Designing a Minibinder for Ribosomal Protein eL18

The target was large ribosomal subunit protein eL18 from a Candidatus Aenigmatarchaeota archaeon.

Target sequence: MKRTGPTNPLLKELIRDLNRYKTKLWKDVAKRLERPSRRRARVNVAKFQRYCKDGEKIVVPGKVLGYGAIMKKVEVGAFQFSRDAKRKIEEAGGKVLELKEFAEKYKDGKGIRIME

Starting binder sequence: HEEEEEEEEEYEEEEEEIEEEIYEALLALQDLIDIEREFRRSGESLSRKEQRYLRKELIETMRRLIRLYERLYEHRRERREARRRQ

This is the structural model for those sequences.
């Protein structure tokens, strides 16, 4: 079995940027993003409805998918979002940010929950 | 490289992915039921828009489950045929 590390230059740059904040949270997120693509997080919006409270701030070190229902208001940062995931989160009154922007907004990592 | 072992590993990985998707879809069905149950228990009512949204998601999840089980059946059949040819 042949294995390669991350080859996406945008992903490599993101990982480097996250590590520069020198917080436990962003180092942990960066570490999770270094996993092979098949092992990175894939989280459906249903999981936010299932486990989150209104107003929670969530980081997904991977992709957010649009299956299931969400009615809770959450602010989510992730590497990727499906079109349906973005629409559903925003229609519930929540907010979607690309991971780079999310990390810049919340550099100290306080109150941020990692979900996979 | 042993091509037969690589092919069998790919079949196993895909089968596990399909099974994981089925599990997640079943959880999504439970979530939809739990949302309505929570509103009923609290005395709150869902708006007509919210009811339509949940009904649509219920139907979509059921359709997804049917397609996933069809994929699993076809995948297992293909895997058995690949084994007989080897």
């Amino acid at each position: 079995m042949k294995r390669t590390g991350p080859t996406n230059p945008l992903l490599k740059e993101l990982i480097r940027d996250l590590n520069r904040y020198k917080t436990k949270l962003w180092k942990d997120v960066a570490k999770r993003l270094e996993r092979p693509s098949r092992r990175r997080a894939r989280v459906n919006v249903a999981k936010f409805q299932r486990y989150c409270k209104d107003g929670e701030k969530i980081v997904v070190p991977g992709k957010v998918l649009g299956y299931g229902a969400i009615m809770k208001k959450v602010e989510v940062g992730a590497f990727q979002f499906s079109r349906d995931a973005k629409r559903k989160i925003e229609e519930a009154g929540g907010k979607v940010l690309e991971l780079k922007e999310f990390a810049e907004k919340y550099k100290d990592g306080k109150g941020i929950r990692i979900m996979e | 490289h042993e091509e037969e072992e690589e092919e069998e590993e790919e079949y196993e990985e895909e089968e596990e992915e399909i099974e994981e998707e089925i599990y997640e879809a079943l959880l999504a069905l439970q979530d939809l039921i739990d949302i309505e149950r929570e509103f009923r228990r609290s005395g709150e009512s869902l708006s007509r828009k919210e009811q339509r949204y949940l009904r649509k998601e219920l139907i979509e999840t059921m359709r997804r489950l049917i397609r996933l089980y069809e994929r699993l059946y076809e995948h297992r059949r293909e895997r058995r045929e690949a084994r007989r040819r080897q």

All structures and mutational effects described here came from computational prediction rather than measurement.

Step 1. Leucine in place of Ile35, in the binder's first helix, left computed binding about the same, and the parent was retained. Both isomers packed against the target's Gln49, suggesting that either hydrophobic shape could serve, although binder Asp31 stopped packing against target Arg50.

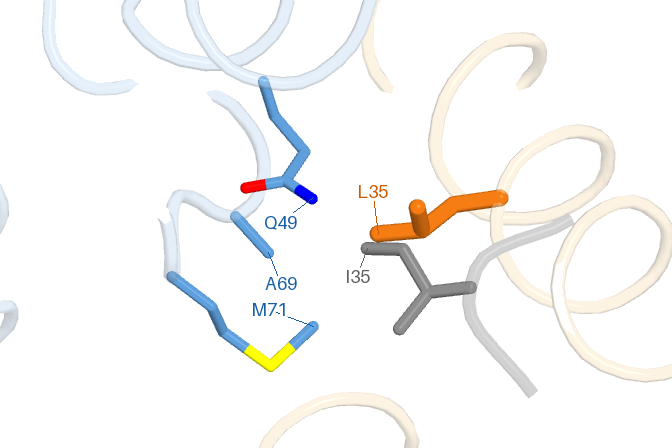
Leucine in place of Ile35 near target Gln49, Ala69 and Met71, with the old side chain gray, the new one orange and target residues blue. Throughout, dashed lines are the polar contacts of just the one model drawn; the discussion ignores those that don't recur across predictions.

Step 2. Leucine in place of Glu9, together with proline in place of Asp31, was predicted to weaken binding, and both were discarded. Glu9 had made no consistent contact, whereas Asp31 had packed against target Arg50 and formed a salt bridge with it. The variant could not be placed reliably. Proline may have disrupted the first helix, but its effect was not isolated.

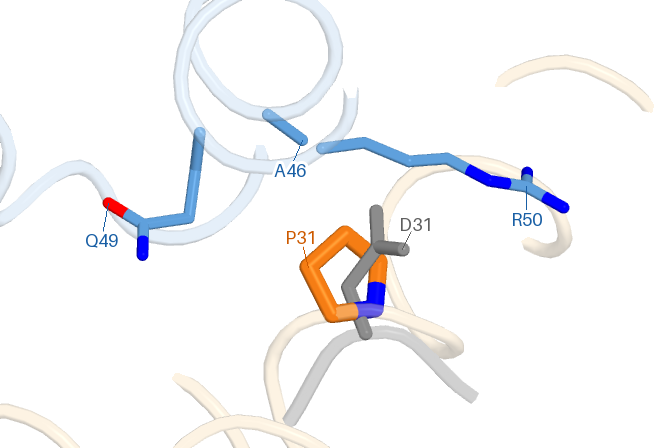
Proline in place of Asp31, with target Ala46, Gln49 and Arg50.

Step 3. With leucine in place of Glu57, in the second helix, computed binding went down, so the parent stood. The glutamate had rested against target Gly68 and paired with Lys88. Leucine cannot form that salt bridge, which may explain why no dependable binding mode emerged.

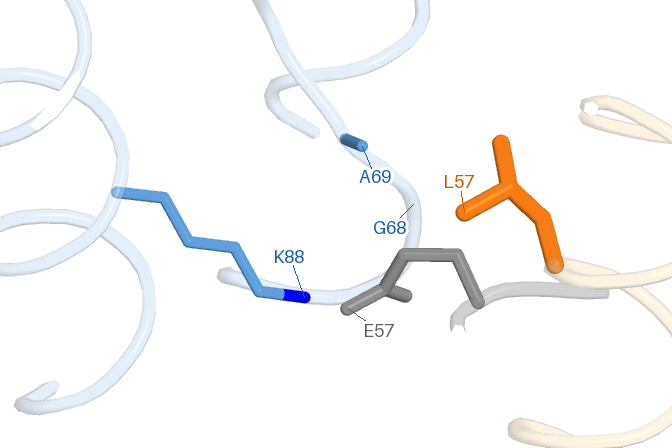
Leucine in place of Glu57, with target Gly68, Ala69 and Lys88.

Step 4. Leucine in place of Glu13 and threonine in place of Ala28 were together predicted to strengthen binding, and this variant became the parent. Both lay in the first helix. Position 13 had no persistent target contact before or after. Ala28 had only grazed target Arg50, while the larger threonine packed against Tyr67. That contact may have contributed, but neither mutation was tested alone.

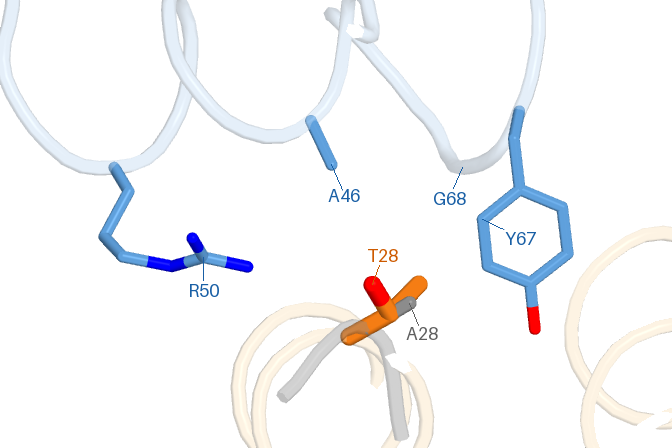
Threonine in place of Ala28, with target Ala46, Arg50, Tyr67 and Gly68.

Step 5. Tyrosine in place of Leu46, in the loop between the binder's helices, was computed to be strongly unfavorable and was dropped. The leucine had only brushed target Met71, and the variant's position on the target was uncertain. So marginal a contact did not explain so large an effect.

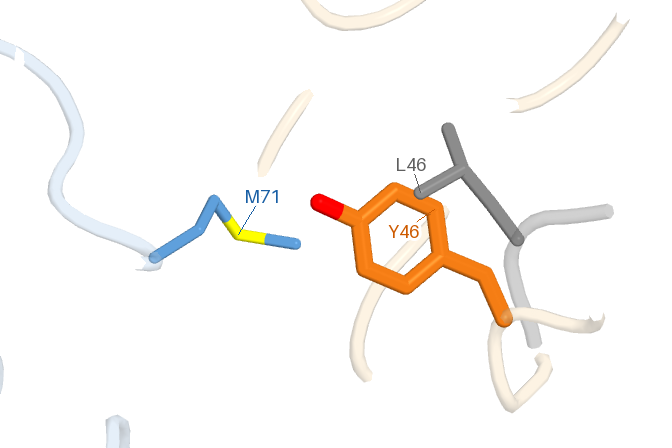
Tyrosine in place of Leu46, overlaid on the parent's pose near target Met71.

Step 6. Arginine in place of Tyr53, in the second helix, was expected to hurt binding greatly and was not kept. The tyrosine had packed against target Ala69 and hydrogen-bonded to the backbone of Ile70. With arginine, no reliable complex was found. A flexible, charged chain was probably a poor substitute for a rigid ring holding a hydroxyl in position.

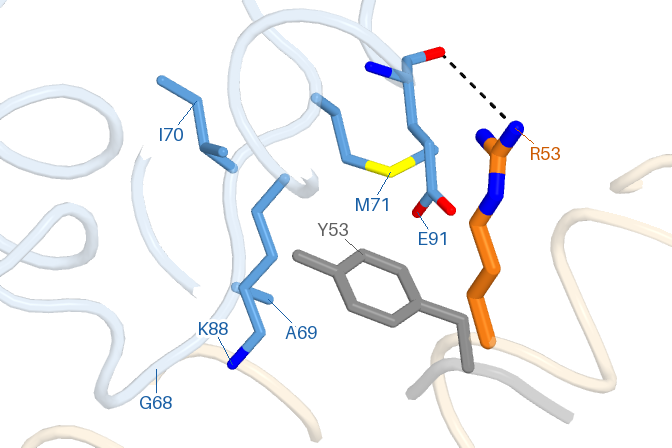
Arginine in place of Tyr53, with target Gly68 through Met71, Lys88 and Glu91.

Step 7. Valine in place of Leu46 was predicted to diminish binding sharply, leaving the parent unchanged. Light contact with target Met71 again gave way to an uncertain placement. Since smaller and larger side chains both fared poorly, leucine may have supported the shape of the binder's own loop.

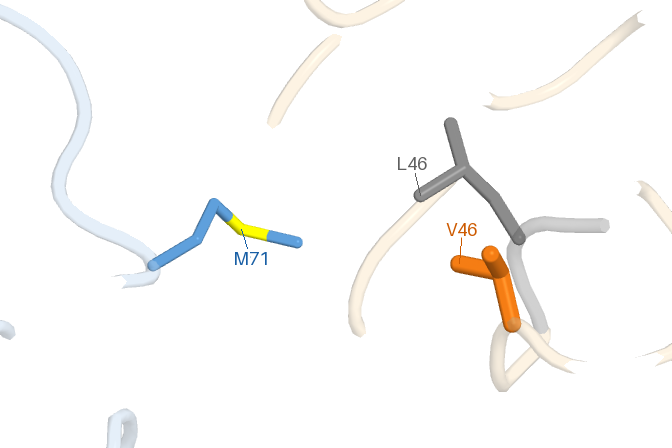
Valine in place of Leu46, overlaid on the parent's pose near target Met71.

Step 8. Glutamine in place of Asp31 was computed to be unfavorable and was set aside. It packed against target Ala46 instead of Arg50, and the salt bridge disappeared. The binder shifted, and its Leu27 also lost contact with Arg50. The longer, neutral side chain apparently could not preserve the parent's fit.

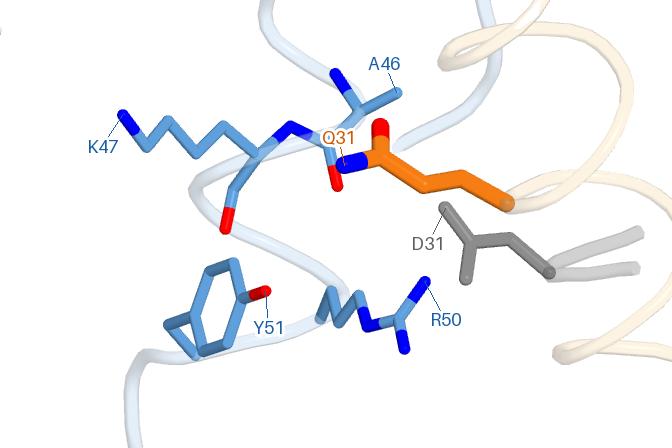
Glutamine in place of Asp31, with target Ala46, Lys47, Arg50 and Tyr51.

Step 9. When alanine in place of Tyr53 was combined with glutamine in place of Glu60, computed binding went down steeply, and neither was adopted. No dependable pose was obtained. Glu60, also in the second helix, had lacked stable target contacts, so losing the tyrosine's packing on Ala69 and hydrogen bond to Ile70 was the likelier, though unproven, cause.

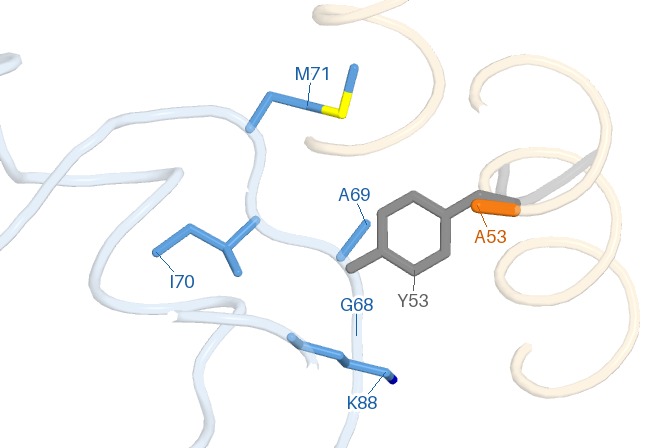
Alanine in place of Tyr53, overlaid on the parent's pose near target Gly68 through Met71 and Lys88.

Step 10. Tryptophan in place of Tyr53, with alanine in place of Leu54, was predicted to weaken binding greatly, and the parent was retained. Leu54 had only skimmed target Ala69. Tryptophan is bulkier than tyrosine and holds its hydrogen-bond donor elsewhere, so it may have been unable to reach the Ile70 backbone. The complex was poorly defined, and the two effects could not be separated.

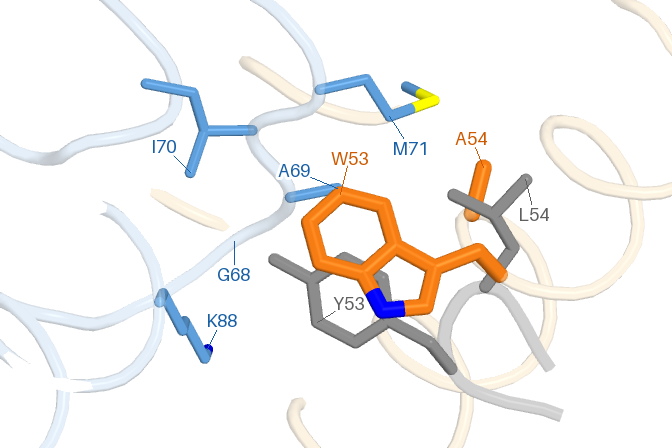
Tryptophan in place of Tyr53 and alanine in place of Leu54, with target Gly68 through Met71 and Lys88.

Step 11. Valine in place of Asp31 was predicted to boost binding and was carried forward. It gave up the salt bridge to target Arg50 but packed against Ala46, Gln49 and Arg50, while binder Leu32 gained contact with Ala69. A compact hydrophobic group evidently suited the alanine and the nonpolar stems of the two longer residues. Set beside step 8, this suggested that fit mattered more here than charge.

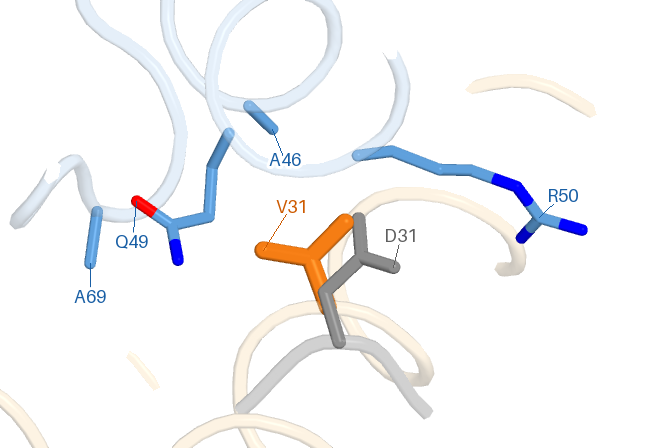
Valine in place of Asp31, with target Ala46, Gln49, Arg50 and Ala69.

Step 12. Serine in place of Ile35, paired with tryptophan in place of Glu50, was expected to hurt binding severely, and both were dropped. Ile35 had packed against target Gln49 and Met71, and Glu50, in the second helix, against Met71. The variant had no reliable pose. Serine may have left a gap, or tryptophan may have crowded the methionine.

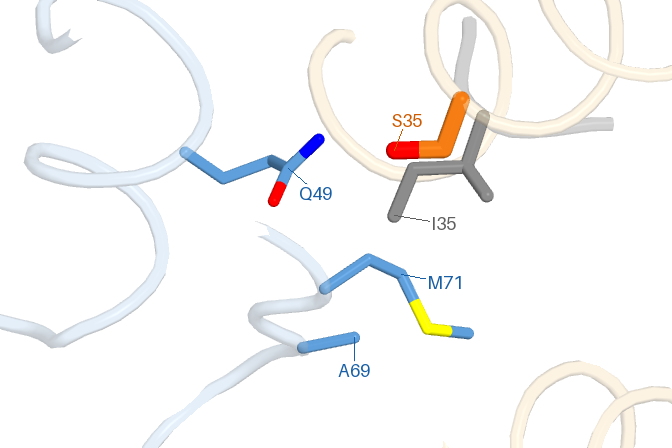
Serine in place of Ile35, overlaid on the parent's pose near target Gln49, Ala69 and Met71.

Step 13. Arginine in place of Leu27 and glutamine in place of Ile35 together made computed binding go down markedly, so the parent remained. The binder shifted. Position 27, in the first helix, moved from target Arg50 to Tyr67, perhaps through charge repulsion. Position 35 left Gln49 and Met71 for Ala46 and Ala69, hydrogen-bonding to the latter's backbone. Binder Glu24 reached Tyr67, and Val31 traded its former partners for Tyr67 and Gly68. These contacts apparently did not compensate for the original packing.

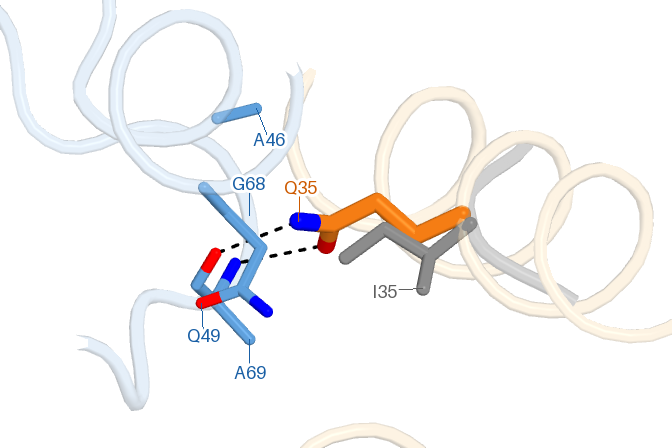
Glutamine in place of Ile35, with the parent overlaid on the new pose near target Ala46, Gln49, Gly68 and Ala69.

Step 14. Phenylalanine in place of Tyr53 was computed to be highly unfavorable and was discarded. In this parent, the tyrosine packed against target Ala69, Met71 and Lys88 and hydrogen-bonded to the Ile70 backbone. Removing just its hydroxyl left no trustworthy pose, which pointed to that hydrogen bond as an anchor.

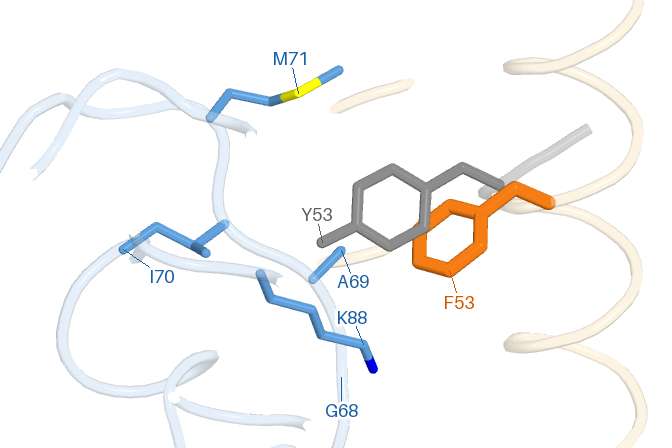
Phenylalanine in place of Tyr53, with target Gly68 through Met71 and Lys88.

Step 15. Isoleucine in place of Glu24, with leucine in place of Val31, was predicted to diminish binding greatly, and neither was kept. Glu24, in the first helix, had scarcely reached target Asn44, whereas isoleucine packed against Asn44 and Tyr67. Leu31 kept Ala46 and Arg50 but exchanged Gln49 for Lys47. The binder shifted, its Glu16 pairing with Arg38 and its Thr28 engaging Asn44 and Tyr67. Meanwhile Leu27 lost Arg50, Leu32 lost Ala69 and Ile35 lost Met71. Either mutation could have displaced the helix.

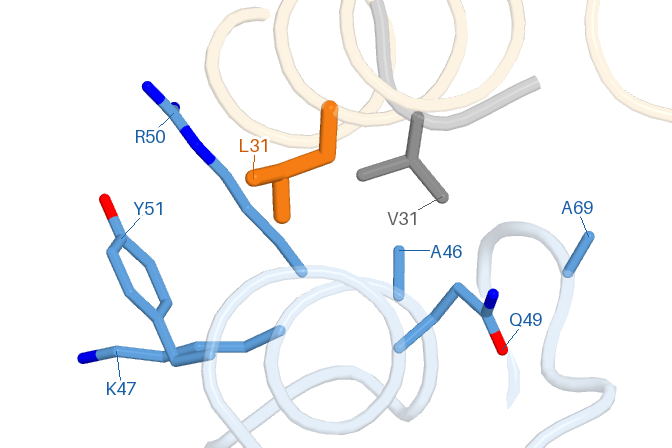
Leucine in place of Val31, with target Ala46, Lys47, Gln49, Arg50, Tyr51 and Ala69.

Step 16. With aspartate in place of Glu24, computed binding went up, and the mutation was kept. A glancing contact with Asn44, on a target strand, became a hydrogen bond, and binder Leu27 gained packing against Ala46. The shorter side chain probably positioned its carboxylate better for the asparagine's amide.

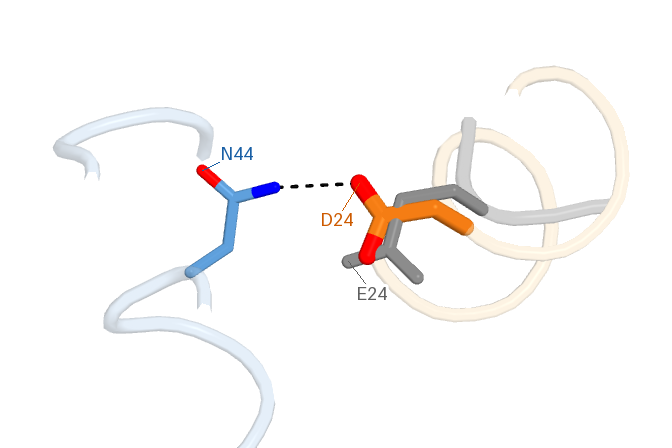
Aspartate in place of Glu24, with target Asn44.

The variant from step 16 was the best overall, carrying Leu13, Asp24, Thr28 and Val31. Its interface was modelled with confidence, and its predicted binding was far stronger than the starting design's.

Final binder sequence: HEEEEEEEEEYELEEEEIEEEIYDALLTLQVLIDIEREFRRSGESLSRKEQRYLRKELIETMRRLIRLYERLYEHRRERREARRRQ

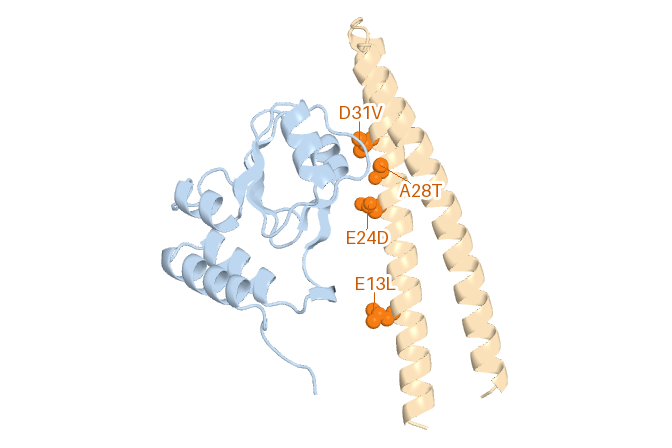
The final complex, with the target pale blue, the binder pale orange and side chains that differ from the start as orange spheres.

Along the binder's first helix, the predictions favored a short hydrogen-bond acceptor at position 24 for target Asn44 and a compact hydrophobic residue at 31 for Ala46, Gln49 and Arg50. Binder Leu27, Thr28, Leu32 and Ile35 extended this packing across Ala46, Gln49, Arg50, Ala69 and Met71. In the final model, binder Leu13 also packed against target Arg38 and Glu17 formed a salt bridge with it, though neither contact was tested alone.

On the second helix, the predictions favored tyrosine at 53, hydrogen-bonded to the target's Ile70 backbone, and an acidic residue at 57 to engage Gly68 and Lys88. Binder Glu50 and Leu54 covered target Met71, and Arg64 lay against Tyr67. They argued against replacing Tyr53, Glu57 or the loop residue Leu46, against longer side chains at 31, and, less certainly because the mutations came in pairs, against polar residues at 27 and 35.